Designing a nanobody against an Imm51 family immunity protein

The surface this nanobody covers combines a helix, the loop that follows it and the acidic tail of the target, an Imm51 family immunity protein from Corynebacterium. Every structure and every verdict on binding here comes from computation, not measurement.

Target sequence: MATDTPELFRLMDREGVSNLFAATDTGAISEEVEEVVSKAGYEPHGYFIEGLASFLLASNGQAPEELSFDSEAGMFSVIGSKEVLGPLKQQLSELFANPSELKKIIDRAVAAGVELED

Starting binder sequence: QVQLVESGGGLVQTGGSLRLSCAASGRTSSIKYTGWFRQAPGKEREFVSSIFLILGETFYANSVKGRFTISRDNAKNTVYLQMNSLKAEDTAVYYCAATKNFITDVSDEEKYQYWGQGTQVTVSS

Co-folded model of the target and the binder:
Amino acid sequence: MATDTPELFRLMDREGVSNLFAATDTGAISEEVEEVVSKAGYEPHGYFIEGLASFLLASNGQAPEELSFDSEAGMFSVIGSKEVLGPLKQQLSELFANPSELKKIIDRAVAAGVELED
Amino acid sequence: QVQLVESGGGLVQTGGSLRLSCAASGRTSSIKYTGWFRQAPGKEREFVSSIFLILGETFYANSVKGRFTISRDNAKNTVYLQMNSLKAEDTAVYYCAATKNFITDVSDEEKYQYWGQGTQVTVSS
């Protein structure tokens, strides 16, 4: 099954806040996910994941607290409370484990006019 | 790295209208909010309006509600501020500002990471 490859999305506590992040160049993203994302016209880089995460957070009806994004091509990164980031981690992990569901979310974000890539 | 460039400022009579544009370039997909602040001579910079780019929710300072409308054109990476019923007290340098973060107080200029150089709006009687 999974080798000793780390989880794609990891949540860590730092100085009283939580950091949700994912390194995108470690092989943790499956070829099937890469194909779904590529067919949609994107690359599964940190910026793409940030766009998707932002859409999910906004679609849940609120951004009641501040979130600091610090992503780059090789890494998705957001800092905030565990109350917000814990469920986000689970949601993103499930999407990246389920390429057909990921495709549906990408399609919804595009239909809503969300910019997932520059 | 995001760059913002304002345009559309100028001289207008009281009661007139102007539309400001804020064109963004660079990593534009990272921008969560784009807004407008203004600074009149001898005064502190103050919040005018902001828009949450993901869902399009808009925010306004009380002094401009009903007169100013903020909008966006995602295809052009541009945010607009339509200013109607202009008054002498609207005279200021208007700055476009943006942040890549989710924020709770959209009127707090310290929460905005990227700023344009400003465009002058002068309202004469």

In the starting model, the binder's CDR1 meets the tail, CDR2 rests on the helix and CDR3 follows the loop. Each design changes the reference, meaning the best binder so far, and is compared with it.

What do I54L, E57T and T104N do together? Binder Ile54 rests on target Ser54, Phe55 and Ala58, while binder Glu57 has no lasting contact. In CDR3, Thr104 lies against target Glu65 and Glu66, hydrogen bonding to the latter.

Prediction: The design is strongly disfavored by the calculation, with no reliable binding pose. Disturbing the bond to Glu66 may contribute, but the changes cannot be separated.

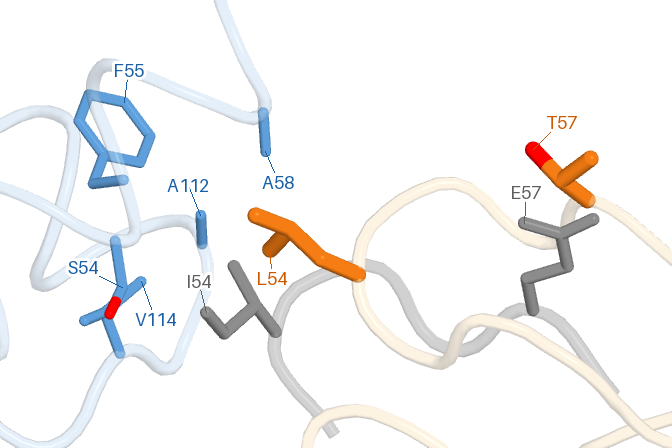
I54L and E57T near target Ser54, Phe55 and Ala58, with old side chains gray, new ones orange and target residues blue. The close-ups each come from a single predicted structure, whose polar contacts are dashed; the text goes by what most predictions agree on, which may be fewer bonds.

What if E57T and T104N come with I103L? Binder Ile103 only grazes target Glu66, the residue that neighboring Thr104 bonds to.

Prediction: This design also ranks far lower and cannot be placed with confidence. The changes shared with the previous design may suit the starting binder poorly, though neither is tested alone here.

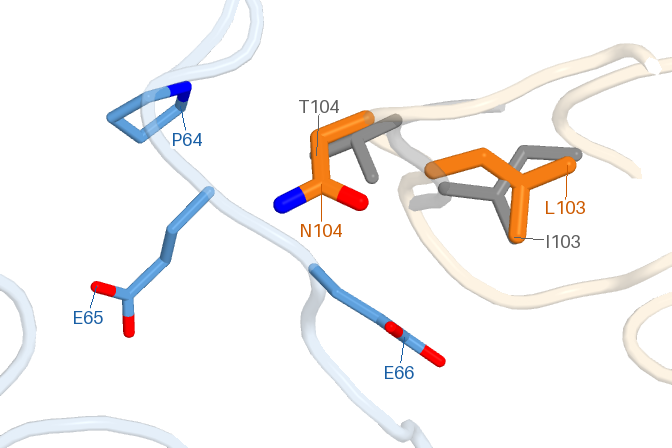
T104N and I103L beside target Pro64, Glu65 and Glu66.

How do G26R, S29R and N101D fare? Binder Gly26 brushes target Asp118, and binder Ser29 hydrogen bonds to it while touching Glu115 and Glu117. Binder Asn101 meets target Leu67 and Ser68 and bonds to the Phe69 backbone.

Prediction: They are predicted to destabilize the complex greatly, and no clear pose emerges. Arginine complements the tail's charge but may not replace serine's close hydrogen bonds, while aspartate adds negative charge near an acidic surface.

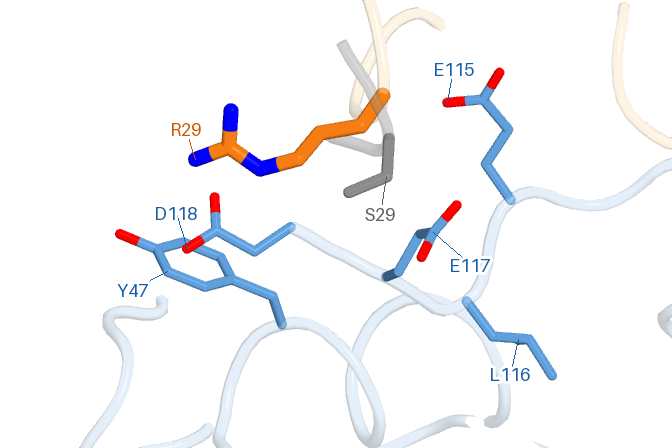
S29R with target Tyr47, Glu115, Glu117 and Asp118.

What follows from I54L, F102V and I103G? Binder Phe102 sits in a pocket of target Ser54, Leu57, Ala63, Leu67 and Phe69, pairing backbones with Leu67. Binder Ile54 touches the helix, and Ile103 skims target Glu66.

Prediction: The design ranks far lower, with its placement unresolved. Valine may be too short for the pocket, and glycine may loosen CDR3.

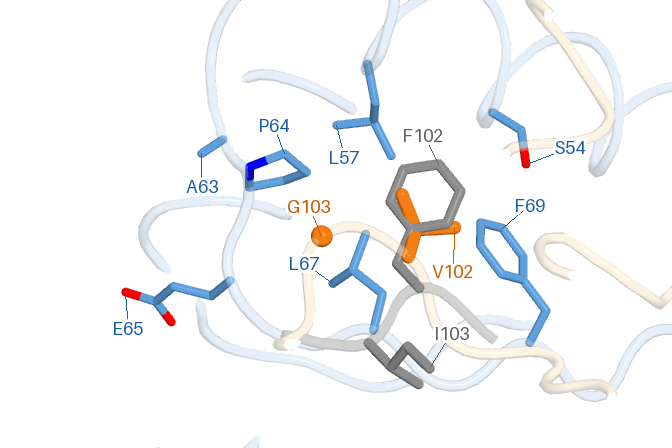
F102V and I103G near target Leu57, Ala63, Leu67 and Phe69.

What about E57T, F102L and I103L? Binder Phe102 occupies that pocket, whereas Glu57 and Ile103 make little or no contact.

Prediction: The calculation favors this design, which becomes the reference. Binder Leu102 keeps the pocket contacts and backbone bond, and Leu103 pairs its backbone with target Ala63. Binder Thr57, Phe52 and Tyr33 now reach target Gly61, and binder Lys32 settles against target Glu50, although binder Arg27 leaves target Tyr47 and Asp118. A smaller hydrophobic residue in the pocket may let the target loop fit more closely, but the credit belongs to the group.

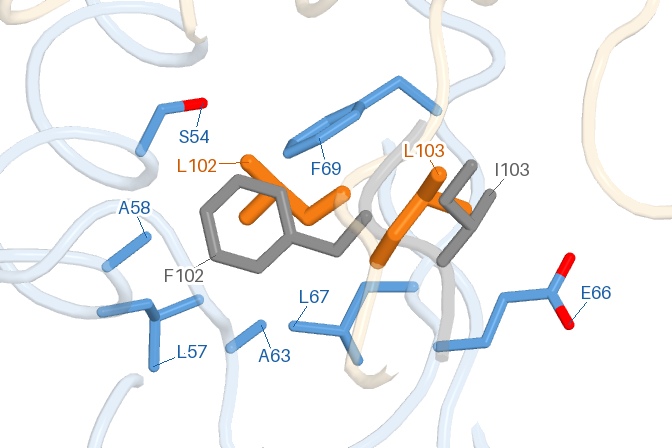
F102L and I103L among target Leu57, Ala63, Leu67 and Phe69.

How does the reference respond to I54L, L55Q and T104L? Binder Ile54 now touches target Ser54 and Val114, and binder Leu55 touches target Phe55, Ser59 and Val114. Binder Thr104 lies against target Glu65, bonds to the Ala63 and Glu65 backbones, and uses its own backbone to bond to Gln62.

Prediction: The changes are predicted to stabilize the complex, and all three carry forward. Binder Leu54 keeps its neighbors and adds a backbone hydrogen bond with target Val114, while Gln55 stays against target Phe55 and Val114. Binder Leu104 retains the Gln62 bond and covers target Pro64 and Glu65. The new backbone pairing and packing may outweigh the loss of threonine's hydroxyl bonds.

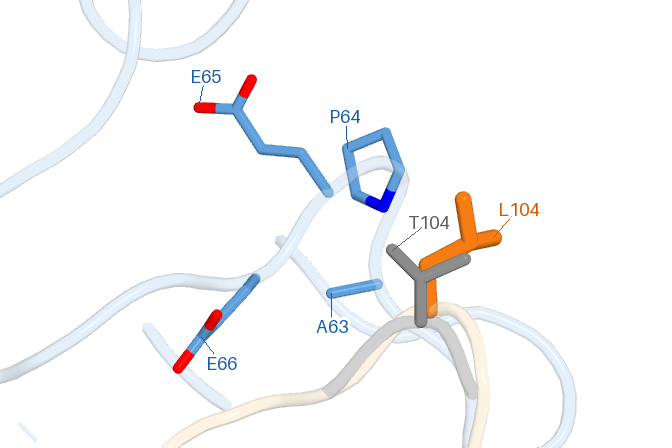
T104L alongside target Ala63, Pro64, Glu65 and Glu66.

What happens with K32P, L53Y and L102K? Binder Lys32 forms a salt bridge with target Glu50 and touches Phe69. Binder Leu53 has no regular partner, and Leu102 fills the pocket.

Prediction: The design ranks far below the reference and has no dependable pose. Removing a salt bridge and burying a charge among hydrophobic residues are both plausible costs.

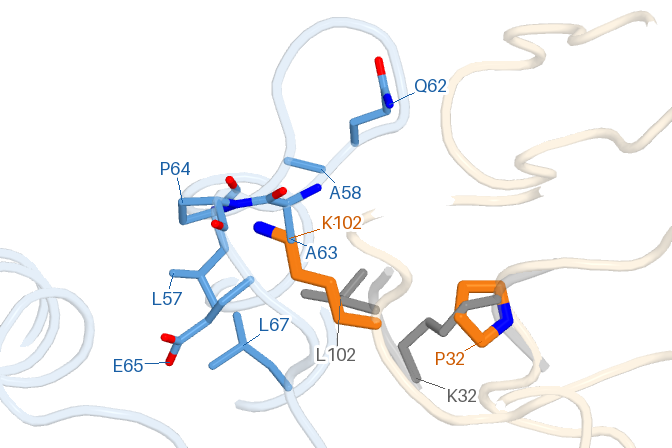
L102K and K32P overlaid on the reference pose, with target Leu57, Ala63 and Leu67.

What does L104N do alone? Binder Leu104 lies over target Pro64 and Glu65, with its backbone bonded to Gln62.

Prediction: It ranks higher and becomes the reference. Asn104 keeps the Gln62 bond and Glu65 contact but leaves Pro64, and binder Thr57 loses touch with target Asn60. These contacts do not explain the gain, though a small polar residue may suit this acidic edge. Asn104 also appears in the first two designs, so its value may depend on the surrounding sequence.

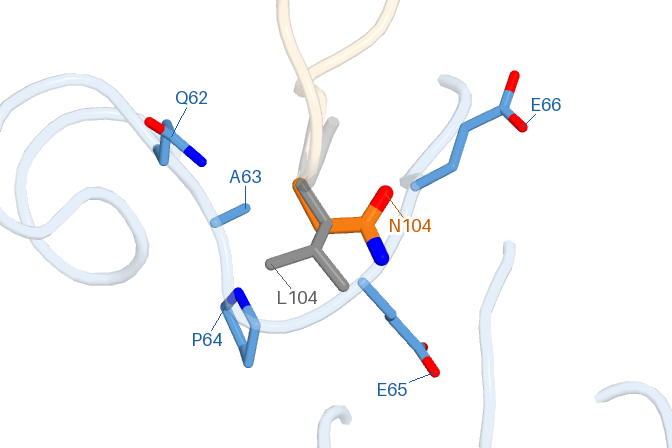
L104N next to target Gln62, Pro64 and Glu65.

What is the effect of L103Y? Binder Leu103 holds target Ala63 through a hydrogen bond between backbones.

Prediction: The change is strongly disfavored by the calculation, which finds no convincing pose. Tyrosine offers the same backbone atoms, so its ring may instead disturb the shape of CDR3.

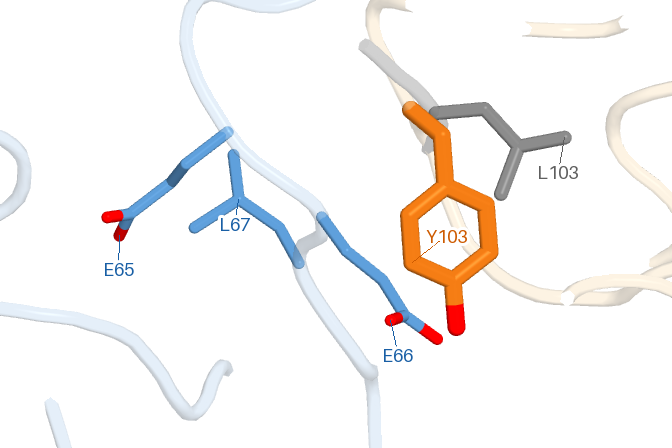
L103Y overlaid on the reference pose, near target Glu65, Glu66 and Leu67.

How does F52L compare? Phe52, in the binder's CDR2, covers target Ala58 and Gly61.

Prediction: It ranks lower. Leu52 reaches only Gly61, and binder Leu54 loses its packing against target Ser54 and Val114. New CDR3 contacts with target Gln62, Glu66 and Ser68 do not compensate. The flat ring probably fits these small residues better and helps seat CDR2.

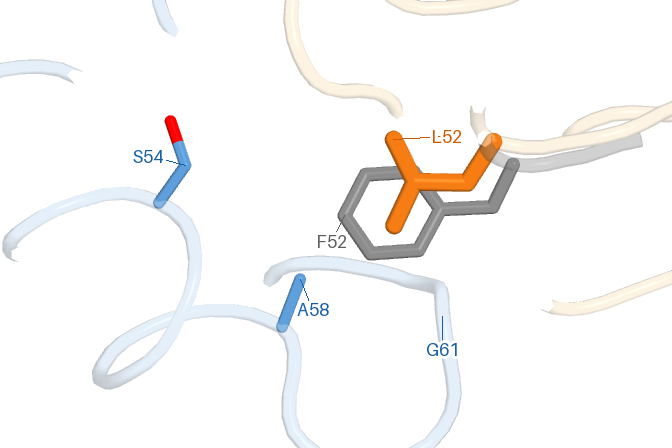
F52L facing target Ser54, Ala58 and Gly61.

And L103M? It replaces the binder leucine whose backbone pairs with target Ala63.

Prediction: Methionine is predicted to destabilize the complex greatly, leaving the pose uncertain. Hydrophobicity alone seems insufficient here, and leucine's particular shape may help position the backbone.

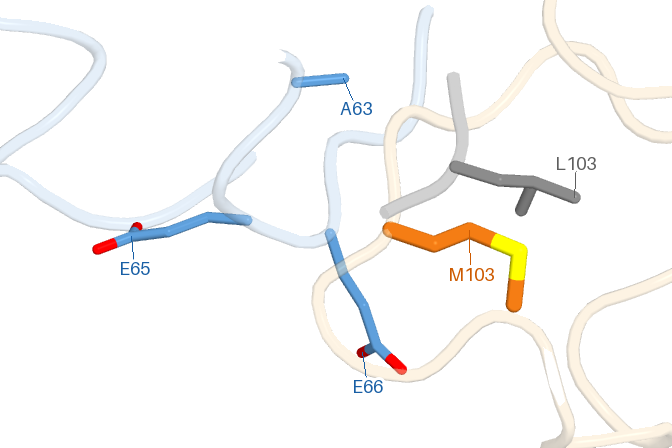
L103M with target Ala63, Glu65 and Glu66.

What comes of Y33R, F52W and N104G? Binder Tyr33 touches target Gly61 and bonds to its backbone, and binder Phe52 covers target Ala58 and Gly61. Binder Asn104 meets target Gln62 and Glu65.

Prediction: The design ranks far lower, without a trustworthy pose. Replacing both rings may spoil the fit around Gly61, and glycine may make CDR3 too flexible.

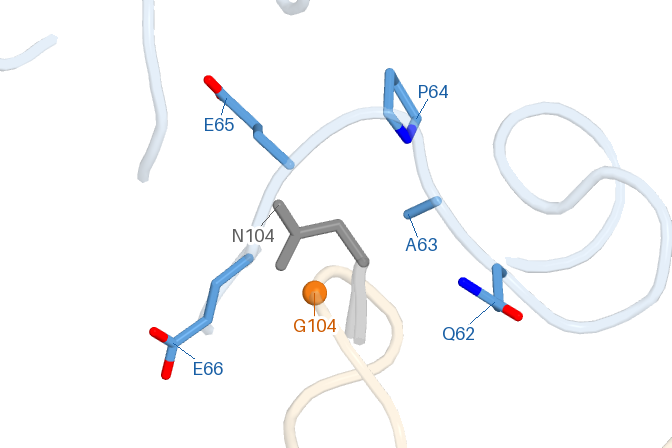
N104G overlaid on the reference pose, beside target Gln62, Pro64 and Glu65.

Where do L54M, N101D and L102P lead? Binder Leu54 touches target Ser54 and Val114. Binder Asn101 now bonds to target Glu66 and lies along Leu67 and Ser68, while Leu102 occupies the pocket.

Prediction: The calculation strongly disfavors them and settles on no firm pose. Proline lacks a backbone amide hydrogen and may break the pairing with target Leu67, while aspartate may repel Glu66.

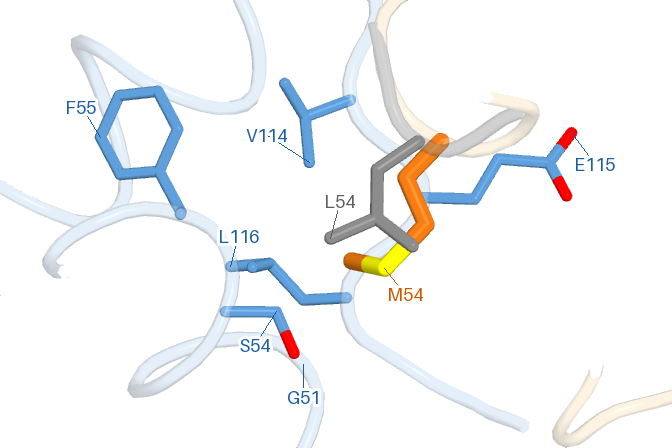
L54M overlaid on the reference pose, near target Ser54, Phe55 and Val114.

What if F52L, L54V and L103I are combined? Binder Phe52 covers target Ala58 and Gly61, binder Leu54 meets target Ser54 and Val114, and binder Leu103 bonds to target Ala63.

Prediction: The design ranks far lower. Val54 and Ile103 preserve those contacts, but Leu52 loses Ala58, and binder Ser30 loses its hydrogen bond to target Glu50. Binder Gln55 gains bonds to the backbones of target Phe55 and Ala58. The contacts only partly explain so large a drop; side chains that branch close to the backbone may also constrain the loops.

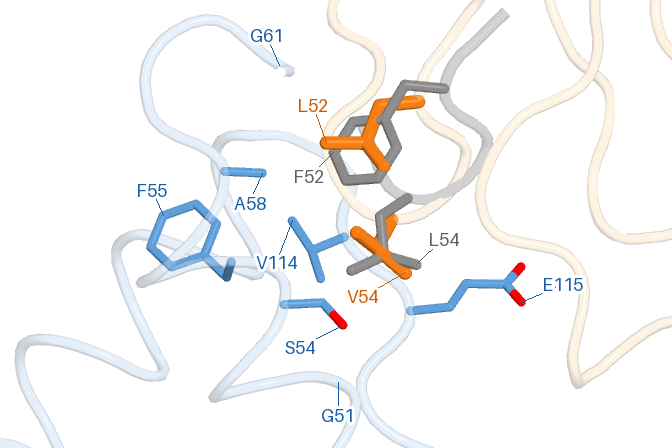
L54V and F52L with target Ser54, Ala58, Gly61 and Val114.

How do S30K, F52T and N104R perform? Binder Ser30 hydrogen bonds to target Glu50 and, through its backbone, to Asp118. Binder Phe52 rests on target Ala58 and Gly61, and binder Asn104 meets target Gln62 and Glu65.

Prediction: A large destabilization is predicted. Lys30 trades serine's bonds for contact with target Tyr47 and a bond to the Glu117 backbone. Thr52 loses Ala58, and Arg104 adds contact with target Pro64. Neither new positive charge forms a salt bridge, so little seems to offset the losses.

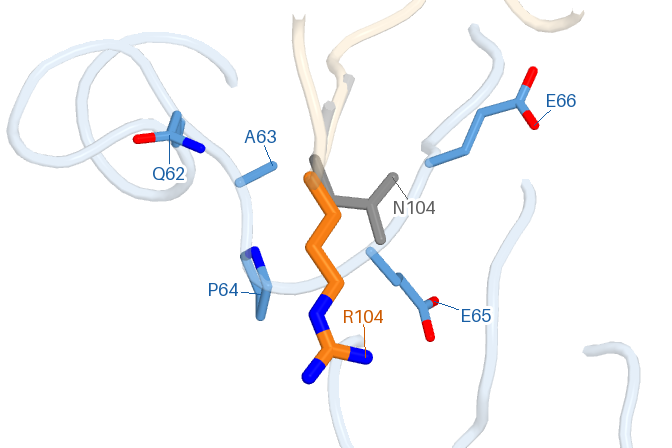
N104R beside target Gln62, Pro64, Glu65 and Glu66.

What about S30K with N101I and D105L? Binder Ser30 bonds to target Glu50 and Asp118, binder Asn101 bonds to target Glu66, and binder Asp105 just reaches target Gln62.

Prediction: This design is heavily disfavored by the calculation and cannot be reliably positioned. Losing the side-chain hydrogen bonds of Ser30 and Asn101 is a possible cause.

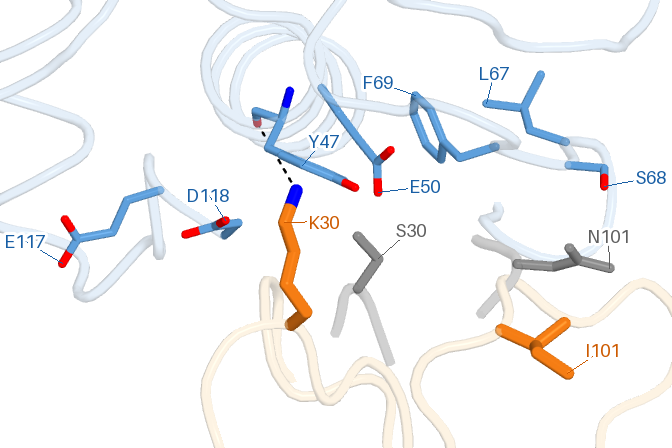
S30K and N101I with target Glu50, Leu67, Ser68 and Asp118.

What does L102F do on its own? It restores the starting residue where binder Leu102 contacts target Ser54, Leu57, Ala63, Leu67 and Phe69.

Prediction: The design ranks far lower, with no well-defined pose. Phenylalanine fits in the starting model, so the reference's closer engagement of the target loop may leave too little room for a ring.

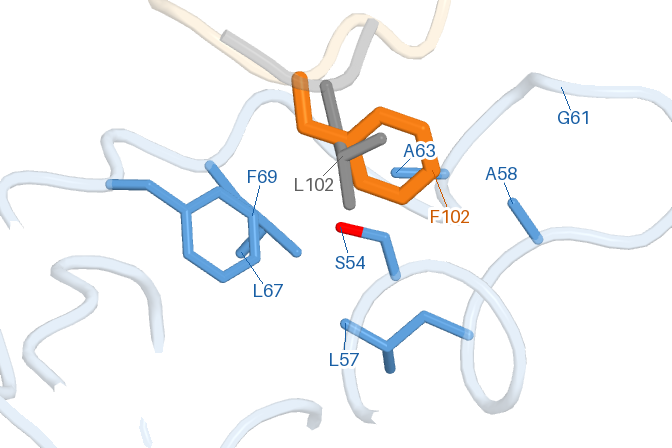
L102F among target Ser54, Leu57, Ala63, Leu67 and Phe69.

What results from F52S, Q55Y and L103Y? Binder Phe52 covers target Ala58 and Gly61, binder Gln55 touches target Val114, and binder Leu103 pairs with target Ala63.

Prediction: The changes are predicted to destabilize the complex severely, and the pose is unresolved. L103Y is strongly disfavored alone and could be enough, while serine probably also gives up the packing on Ala58.

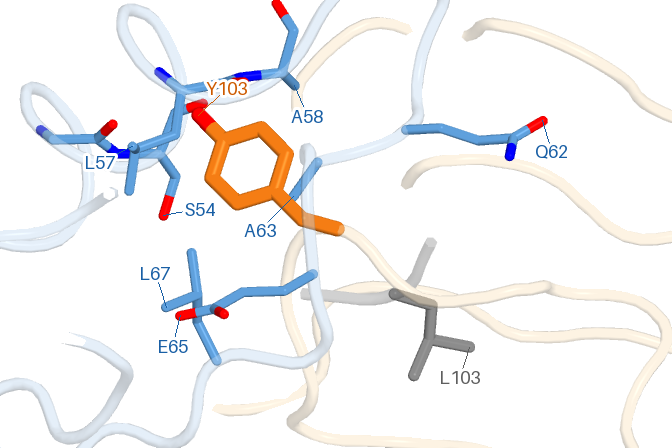
L103Y overlaid on the reference pose, with target Gln62, Ala63, Glu65 and Leu67.

The best design overall is the reference established by L104N, which differs from the start by I54L, L55Q, E57T, F102L, I103L and T104N. It ranks far higher than the starting binder, and its interface is predicted with confidence.

Final binder sequence: QVQLVESGGGLVQTGGSLRLSCAASGRTSSIKYTGWFRQAPGKEREFVSSIFLLQGTTFYANSVKGRFTISRDNAKNTVYLQMNSLKAEDTAVYYCAATKNLLNDVSDEEKYQYWGQGTQVTVSS

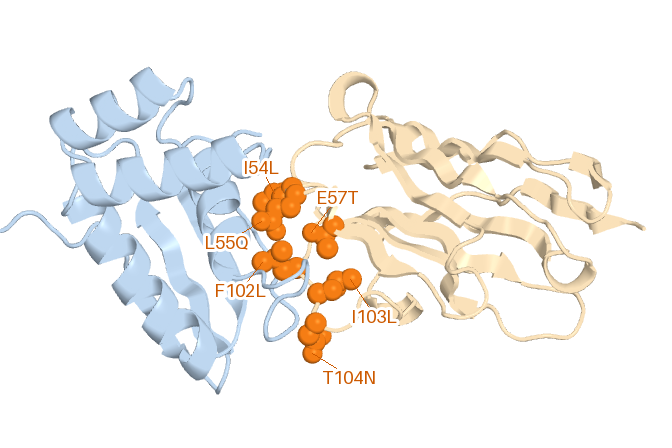
The whole final complex, with the target pale blue, the binder pale orange and side chains that differ from the start as orange spheres.

What does this target want from a binder? The predictions favor a CDR3 that combines a hydrophobic anchor with backbone hydrogen bonds to target Gln62, Ala63 and Leu67. Single changes support leucine over phenylalanine in the pocket at binder position 102, leucine over tyrosine or methionine at 103, and asparagine over leucine at 104. In CDR2 they favor phenylalanine at 52, lying across target Ala58 and Gly61.

The favored model also places binder Tyr33, Thr57 and Phe59 around target Gly61, and binder Leu54 and Gln55 against target Val114. Short polar side chains and lysines meet the acids: binder Ser30 and Lys32 engage target Glu50, and binder Asn101 and Lys111 engage target Glu66. None of these positions is tested alone.

The predictions argue against shrinking binder Phe52 or treating similar hydrophobic residues as interchangeable at 102 and 103. With less certainty, because the changes come in groups, they also discourage lysine, proline or valine at 102, aspartate at 101, and long positive side chains in place of the CDR1 serines, even on this acidic surface.